# An antibody Fv against a stress-response A/B barrel protein

Target sequence: MIIHVALFKWRSEAAPATIEKLINDIRGLKNKIPQIVDIYVGENFSKWAKEYTHAVVVTTRSREDLDAYRAHSDHKPIADLCDSLEADSIGFDFES

Starting Fv: VH: DVQLQESGPGLVKPSQSLSLTCTVTGYSITIGRNWNWIRQFPGNKLEWMGYIGRYGSIYYNPSLKSRISITRDTSKNQFFLQLNSVTTEDTATYYCAIRYKEFLYWGQGTLVTVSA VL: DIVLTQSPTIMSVSPGEKVTLTCSASSSPDNMFHYWYQQKPGSSPKVWIYSTSKLASGVPARFSGSGSGTSYSLTISSMEAEDAASYFCLQDPVYQSTFGGGTKLELK

This is the structural model for those sequences.
């Protein structure tokens, strides 16, 4: 099982409603991208996350499926929107 | 230290294609954000030409329609501009630029003159 | 299809005067996507103001940015010789970017 983690710090000017819509669109990818085994998206409630407020966790069966997820036509415009709204992000992929 | 260097022919004849390479060192284009081509005309006006996103999505300035192509070679840490059917009005300084967080980081630019 | 209009094309200002440069947009993305660039001859453009009002690193405190919707401005509280340059506004929303035509700011 491949575990893909992304942590986000949004630009301070990003409207909360815009972030909320983005988060819901990311959750909806489960229904559009068959390579996703599970997807979890949420707002942090821990005090140890420094400045990162949201996390996305995607699981796939293989590295090939993770690559297919990233290249998927429904993922690309969402990823580009994340990139424009973020002040910083951390990506972390591992096998479990 | 990230460095961007534009390269390609400085002189192109009308009706031919303009081809430029951006070579990136000190940073992988696969973890960068938006990889842009921007040009500056002799009158100092700037025009955004397009970008390729880190997952390969491509967005073009509508004014360049279908005569522009932006591609990349991740194994060489390079991305490319091709502009077809050039005229003397395409004479400009061409910049590559990457987005890192909130900012664009620019190359030094290369002058391309379109002349018979 | 965002069009950015900067006027005038050239502005001449005496040392110590307040300067206001304007940028009008044909439609309005969020303020977070509005930038100002400074360019001196022989150099590539450098980000000066981002997200409408935030100063880039090393930009003197005499600069400020403001605006919303379709109207944006860059202000210099007191003109100094080193501020003579060309200034470009940029709208950089996702999927498309547009530069203004620029204003050349000259010291009189």

The target is a stress-response A/B barrel domain-containing protein from the unclassified Parcubacteria group. In the starting model, the heavy chain meets a helix carrying the acidic target residues D80 and D83. The light chain touches the same helix and reaches a loop bearing target R11 and E13.

Binder residues carry H: for the heavy chain or L: for the light chain, and unprefixed residues belong to the target. Numbering is sequential along each chain. All structures, and all verdicts on binding, are computed rather than measured. Each variant is built on, and compared with, the incumbent: the best design so far.

## The loops facing R11 and D80

What does H:R99T/H:K101M/L:Y35D do to affinity?

Result: Predicted affinity falls sharply. In the incumbent, H:R99 rests against S84 and hydrogen-bonds to its backbone, H:K101 grazes A87 and D88, and L:Y35 hydrogen-bonds to R11. The variant cannot be placed reliably on the target. Removing the positive charge of H:R99 near R11 sounds helpful, but lost contacts may outweigh any relief.

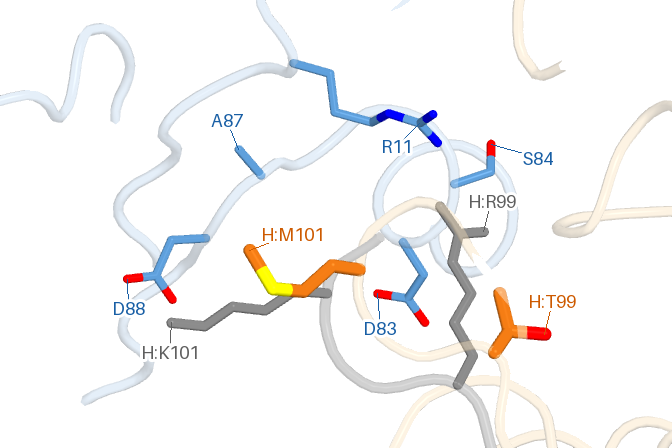
H:R99T/H:K101M laid onto the earlier pose near R11, S84 and D88, with old side chains gray, new ones orange and target residues blue. In every panel, a dashed line is a polar contact in that particular model; the text follows the consensus of the predictions, so the two can differ.

Should we expect H:S57R to boost binding?

Result: No, expect a decline. The CDR-H2 serine touches K76 and hydrogen-bonds to D80. Arginine lies against K76 and P77 without that bond, and L:V94 also loses contact with D80. Looser engagement of this aspartate is a plausible cause.

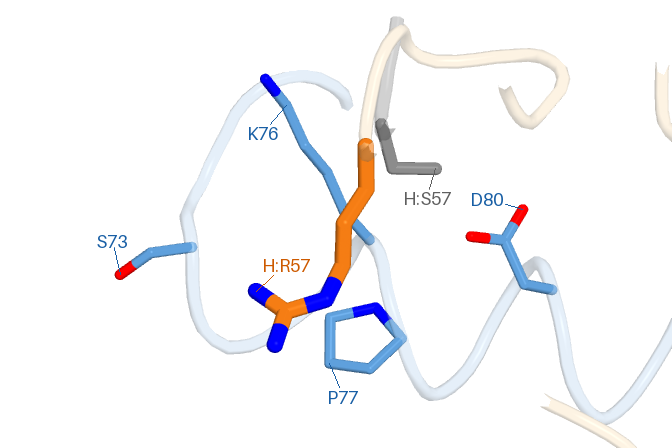
H:S57R beside target K76, P77 and D80.

What is the likely consequence of L:S51Y for target engagement?

Result: Probably stronger engagement, making this the new incumbent. The CDR-L2 serine's hydrogen bonds to R11 and E13 give way to tyrosine packing against R11 and S12. Meanwhile H:R99 bonds to the E86 backbone, H:K101 meets D88 and H:E102 forms a salt bridge with K9, although some packing elsewhere is lost. The benefit may come from this wider rearrangement.

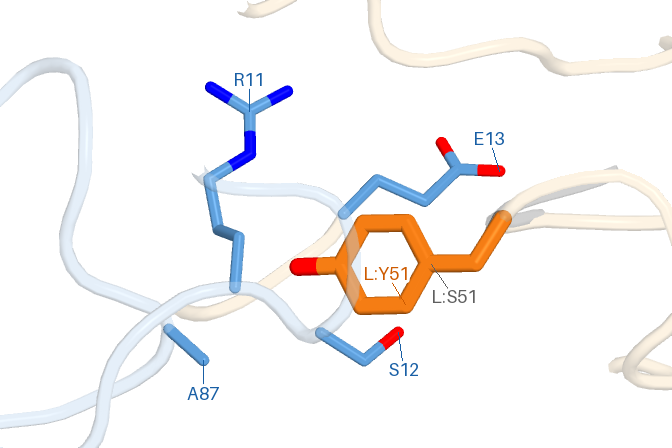
L:S51Y near target R11, S12 and E13, with the old binder laid onto the new pose.

## The acidic face of the helix

Does H:R33K/H:Y59A/L:V94L hold the target more tightly?

Result: Seemingly not; its modelled grip loosens greatly. H:R33 forms salt bridges with D83 and E86 and a hydrogen bond to S89, a network that lysine may struggle to span. Alanine removes the H:Y59 hydrogen bond to D80, while leucine adds bulk where L:V94 meets L81 and S84. No convincing pose emerges, and the blame cannot be divided.

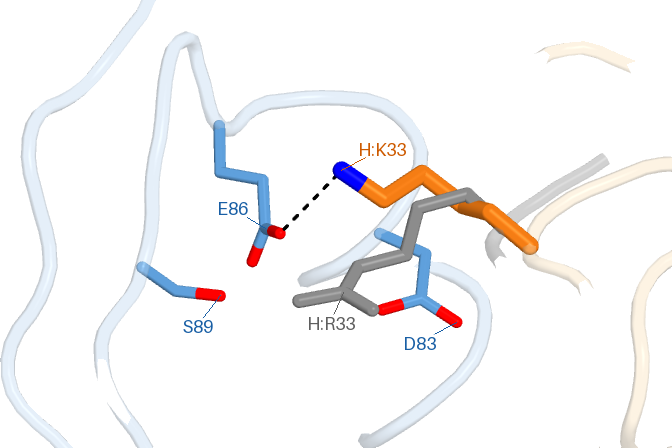
H:R33K with target D83, E86 and S89.

True or false: would H:S57K outperform the incumbent?

Result: False, it is predicted to underperform badly. Lysine touches D80 but neither keeps the serine's hydrogen bond nor forms a salt bridge. Together with the arginine result, this suggests that a short, well-placed hydroxyl suits the position better than a long, positive side chain.

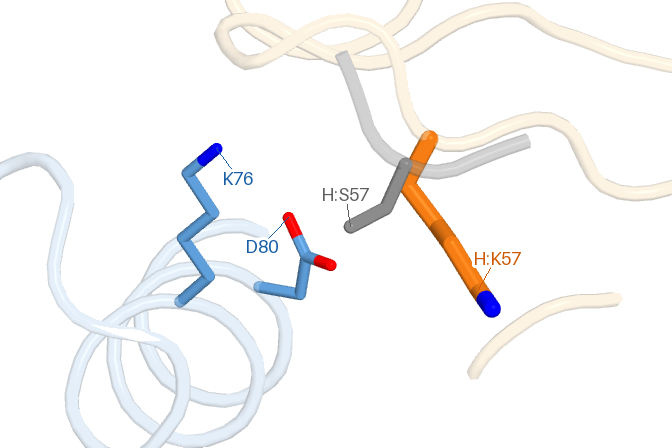
H:S57K with target K76 and D80.

How does H:R54P/H:S57Y/L:Y95S affect affinity?

Result: Computed affinity drops steeply. The mutations replace the H:R54 salt bridge to D83, the H:S57 hydrogen bond to D80 and the L:Y95 ring lying against D80. The variant has no dependable pose. Proline could also distort CDR-H2, though its effect is not isolated.

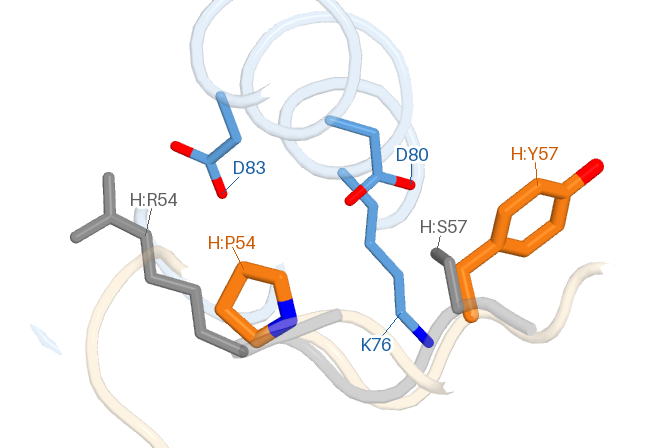
H:R54P/H:S57Y laid onto the earlier pose near target K76, D80 and D83.

## From T18 across to D80

Is L:N31R likely to boost binding?

Result: No, expect a large decline. This CDR-L1 asparagine hydrogen-bonds to T18 and the A15 backbone while nestling against T18 and L85. Arginine keeps only the T18 packing, and the salt bridge from H:K101 to D88 disappears too. The compact amide appears to fit where a longer side chain cannot make the same bonds.

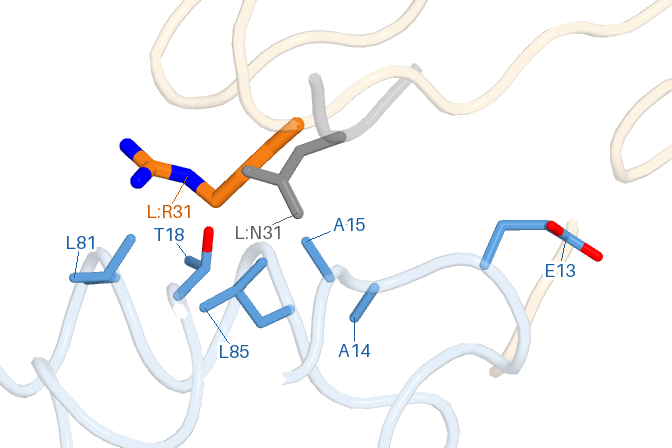
L:N31R among target A14, A15, T18 and L85.

What would H:R54N/H:G56W/L:V94N mean for engagement?

Result: Probably much weaker engagement. The variant gives up the charge that pairs H:R54 with D83, puts a bulky ring where glycine skims K76, and turns the valine against L81 and S84 polar. Any of these could explain why no trustworthy pose is found.

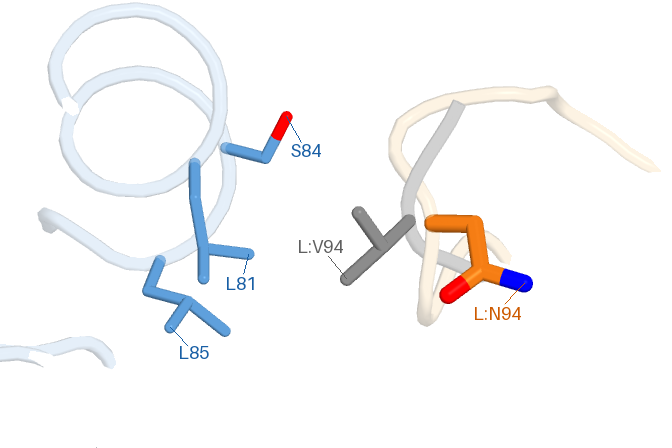
L:V94N laid onto the earlier pose beside target L81, S84 and L85.

Does H:Y59K tighten the hold on the target?

Result: Seemingly not; the predicted hold is far looser. Tyrosine hydrogen-bonds to D80, and replacing it alone leaves the binder without a reliable placement. Its rigid ring may position the hydroxyl in a way that flexible lysine cannot copy, despite the attractive charge.

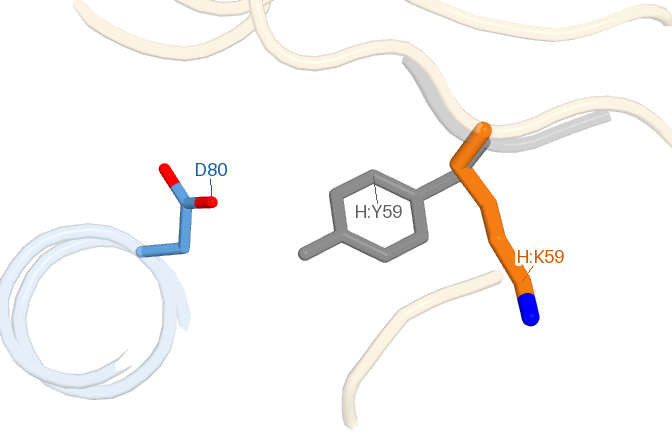
H:Y59K laid onto the earlier pose beside target D80.

True or false: would L:Y95A beat the incumbent at binding?

Result: False, it is expected to fall short. The CDR-L3 tyrosine leans on D80, whereas alanine makes no lasting contact. A methyl group is probably too short to reach the helix.

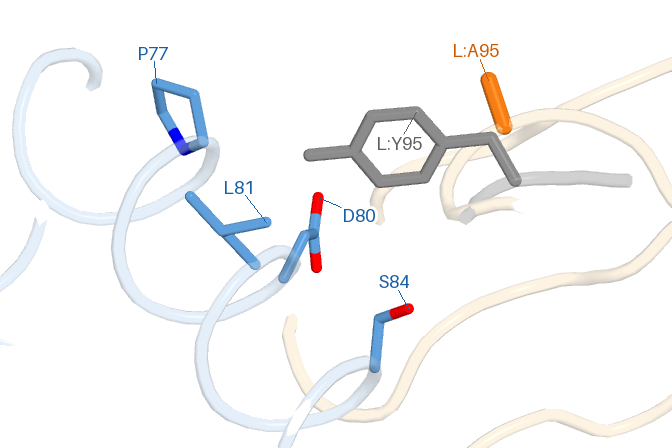
L:Y95A near target P77, D80, L81 and S84.

## CDR-L1 and CDR-H2

What effect does L:M32S have on affinity?

Result: Predicted affinity increases, and L:M32S joins L:S51Y in the incumbent. Although methionine packs against the target in the starting model, by now it only brushes E13. Serine makes no steady contact, so the contacts do not explain the gain.

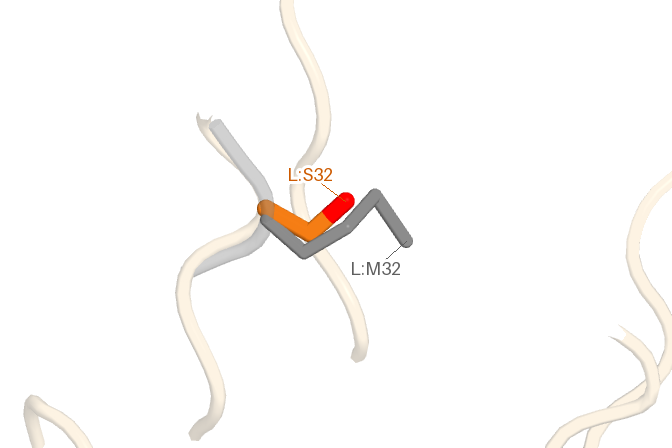
L:M32S, with no target residue close enough to be drawn.

Should we expect a boost from H:Y51G/H:Y59P/L:F33Y?

Result: No, expect binding to decline severely. H:Y51 only grazes S84, but H:Y59 bonds to D80, and L:F33 sits among R11, E13, A14 and L85. The variant finds no convincing pose. Glycine and proline might unsettle CDR-H2, or the added hydroxyl might crowd the L:F33 site.

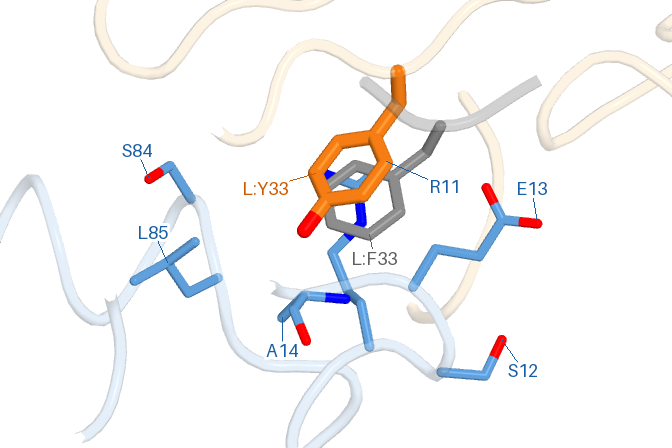
L:F33Y among target R11, E13, A14 and L85.

What follows for engagement from H:Y51L alone?

Result: Probably weaker engagement. Leucine loses the tyrosine's faint touch on S84. Elsewhere some contacts form, but H:Y55 leaves K76 and L:V94 leaves L81. The ring may matter indirectly, by supporting the binding loops.

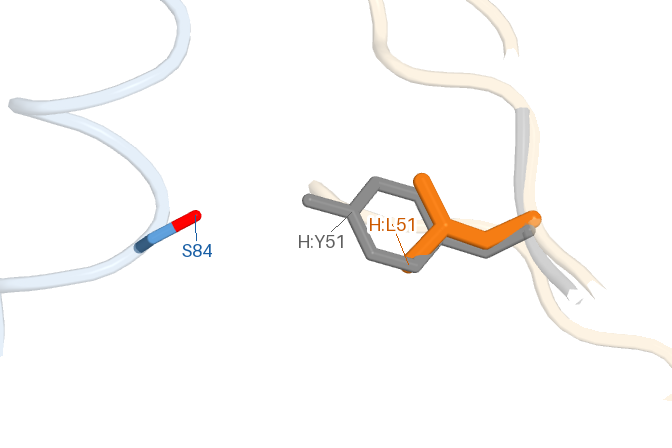
H:Y51L beside target S84.

## CDR-H3 and the surrounding loops

Does H:G53S/H:K101G/L:Y51S grip the target more tightly?

Result: Seemingly yes; the prediction improves, and this becomes the incumbent. H:S53 adds a hydrogen bond to D80 where glycine had no steady contact. H:G101 surrenders the D88 salt bridge and merely skims E86 and A87. L:Y51, which lay against R11, reverts to a serine that brushes S12 and E13.

Elsewhere, H:E102 trades its K9 salt bridge for packing against R11, and the L:H34 backbone bonds to E13. The new D80 bond is an appealing explanation, but no single mutation can claim the credit.

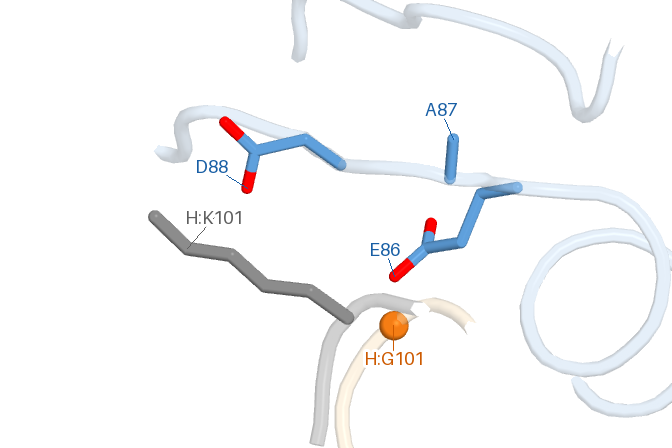
H:K101G near target E86, A87 and D88.

True or false: would H:R99G/L:N31T/L:Y95F outdo the incumbent?

Result: False, its computed binding is far poorer. Glycine loses the H:R99 bond to the D83 backbone and its packing against S84. Threonine preserves the L:N31 hydrogen bonds, though its packing shifts from T18 and L85 to A14. Phenylalanine settles against D80 and L81, where L:Y95 only skimmed the helix. Suspicion falls on H:R99G, but it is not tested alone.

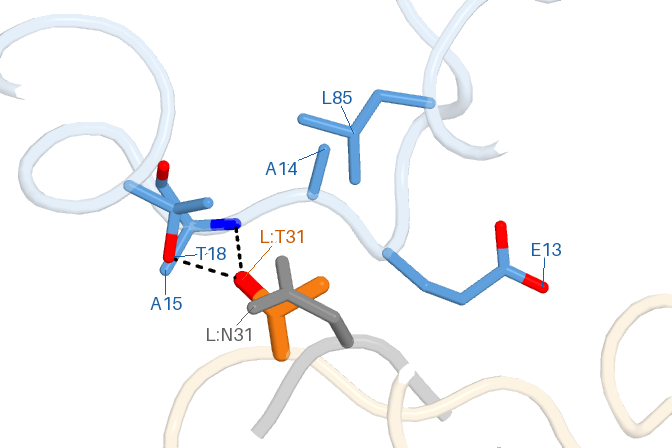
L:N31T among target A14, A15, T18 and L85.

How does H:E102I change affinity?

Result: Modelled affinity decreases. Both side chains lie against R11 and A87, but the hydrogen bonds from the L:H34 backbone and L:T52 to E13 vanish. Glutamate's negative charge may suit the neighbourhood of R11 in a way that hydrophobic packing cannot replace.

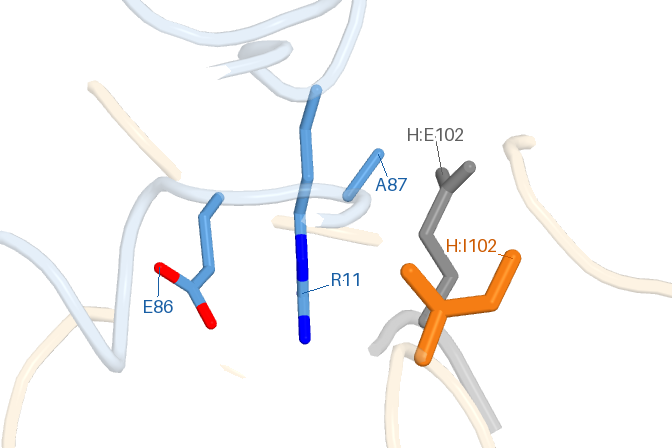
H:E102I with target R11, E86 and A87.

## The whole interface

The best design carries H:G53S/H:K101G/L:M32S, with L:S51 back as it began. It is predicted to bind far better than the start, and its interface is modelled with confidence.

Final Fv: VH: DVQLQESGPGLVKPSQSLSLTCTVTGYSITIGRNWNWIRQFPGNKLEWMGYISRYGSIYYNPSLKSRISITRDTSKNQFFLQLNSVTTEDTATYYCAIRYGEFLYWGQGTLVTVSA VL: DIVLTQSPTIMSVSPGEKVTLTCSASSSPDNSFHYWYQQKPGSSPKVWIYSTSKLASGVPARFSGSGSGTSYSLTISSMEAEDAASYFCLQDPVYQSTFGGGTKLELK

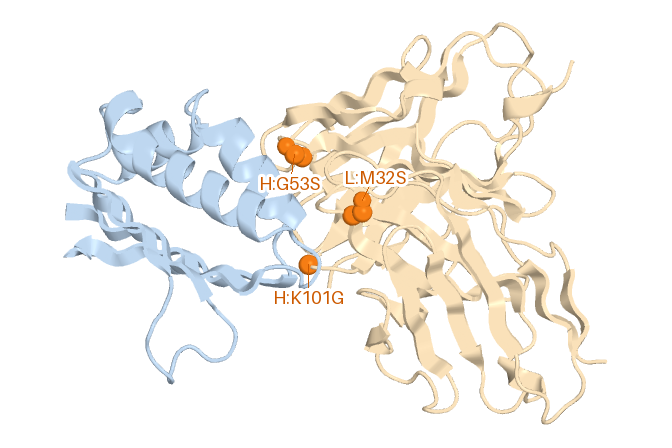
The final complex, with the target pale blue, the binder pale orange and side chains that differ from the start as orange spheres.

Along the helix, the predictions favor hydroxyl groups around D80, supplied by H:S53, H:S57 and H:Y59, with single mutations supporting the latter two. Arginines H:R33, H:R54 and H:R99 engage the stretch from D83 to E86, and the small hydrophobic L:V94 covers L81 and S84, although the evidence for these comes from combined mutations. Tyrosine is preferred over leucine at H:51 and over alanine at L:95.

Toward the R11 loop, the favored design has a compact amide at L:N31, an aromatic ring at L:F33 and an acid at H:E102. Small residues serve at L:32 and H:101, which make little contact.

The predictions argue against long, positive side chains at H:57, H:59 and L:31, and against replacing several established contacts at once. Even beside an acidic residue, this target appears to reward a well-placed hydrogen bond more than an added opposite charge.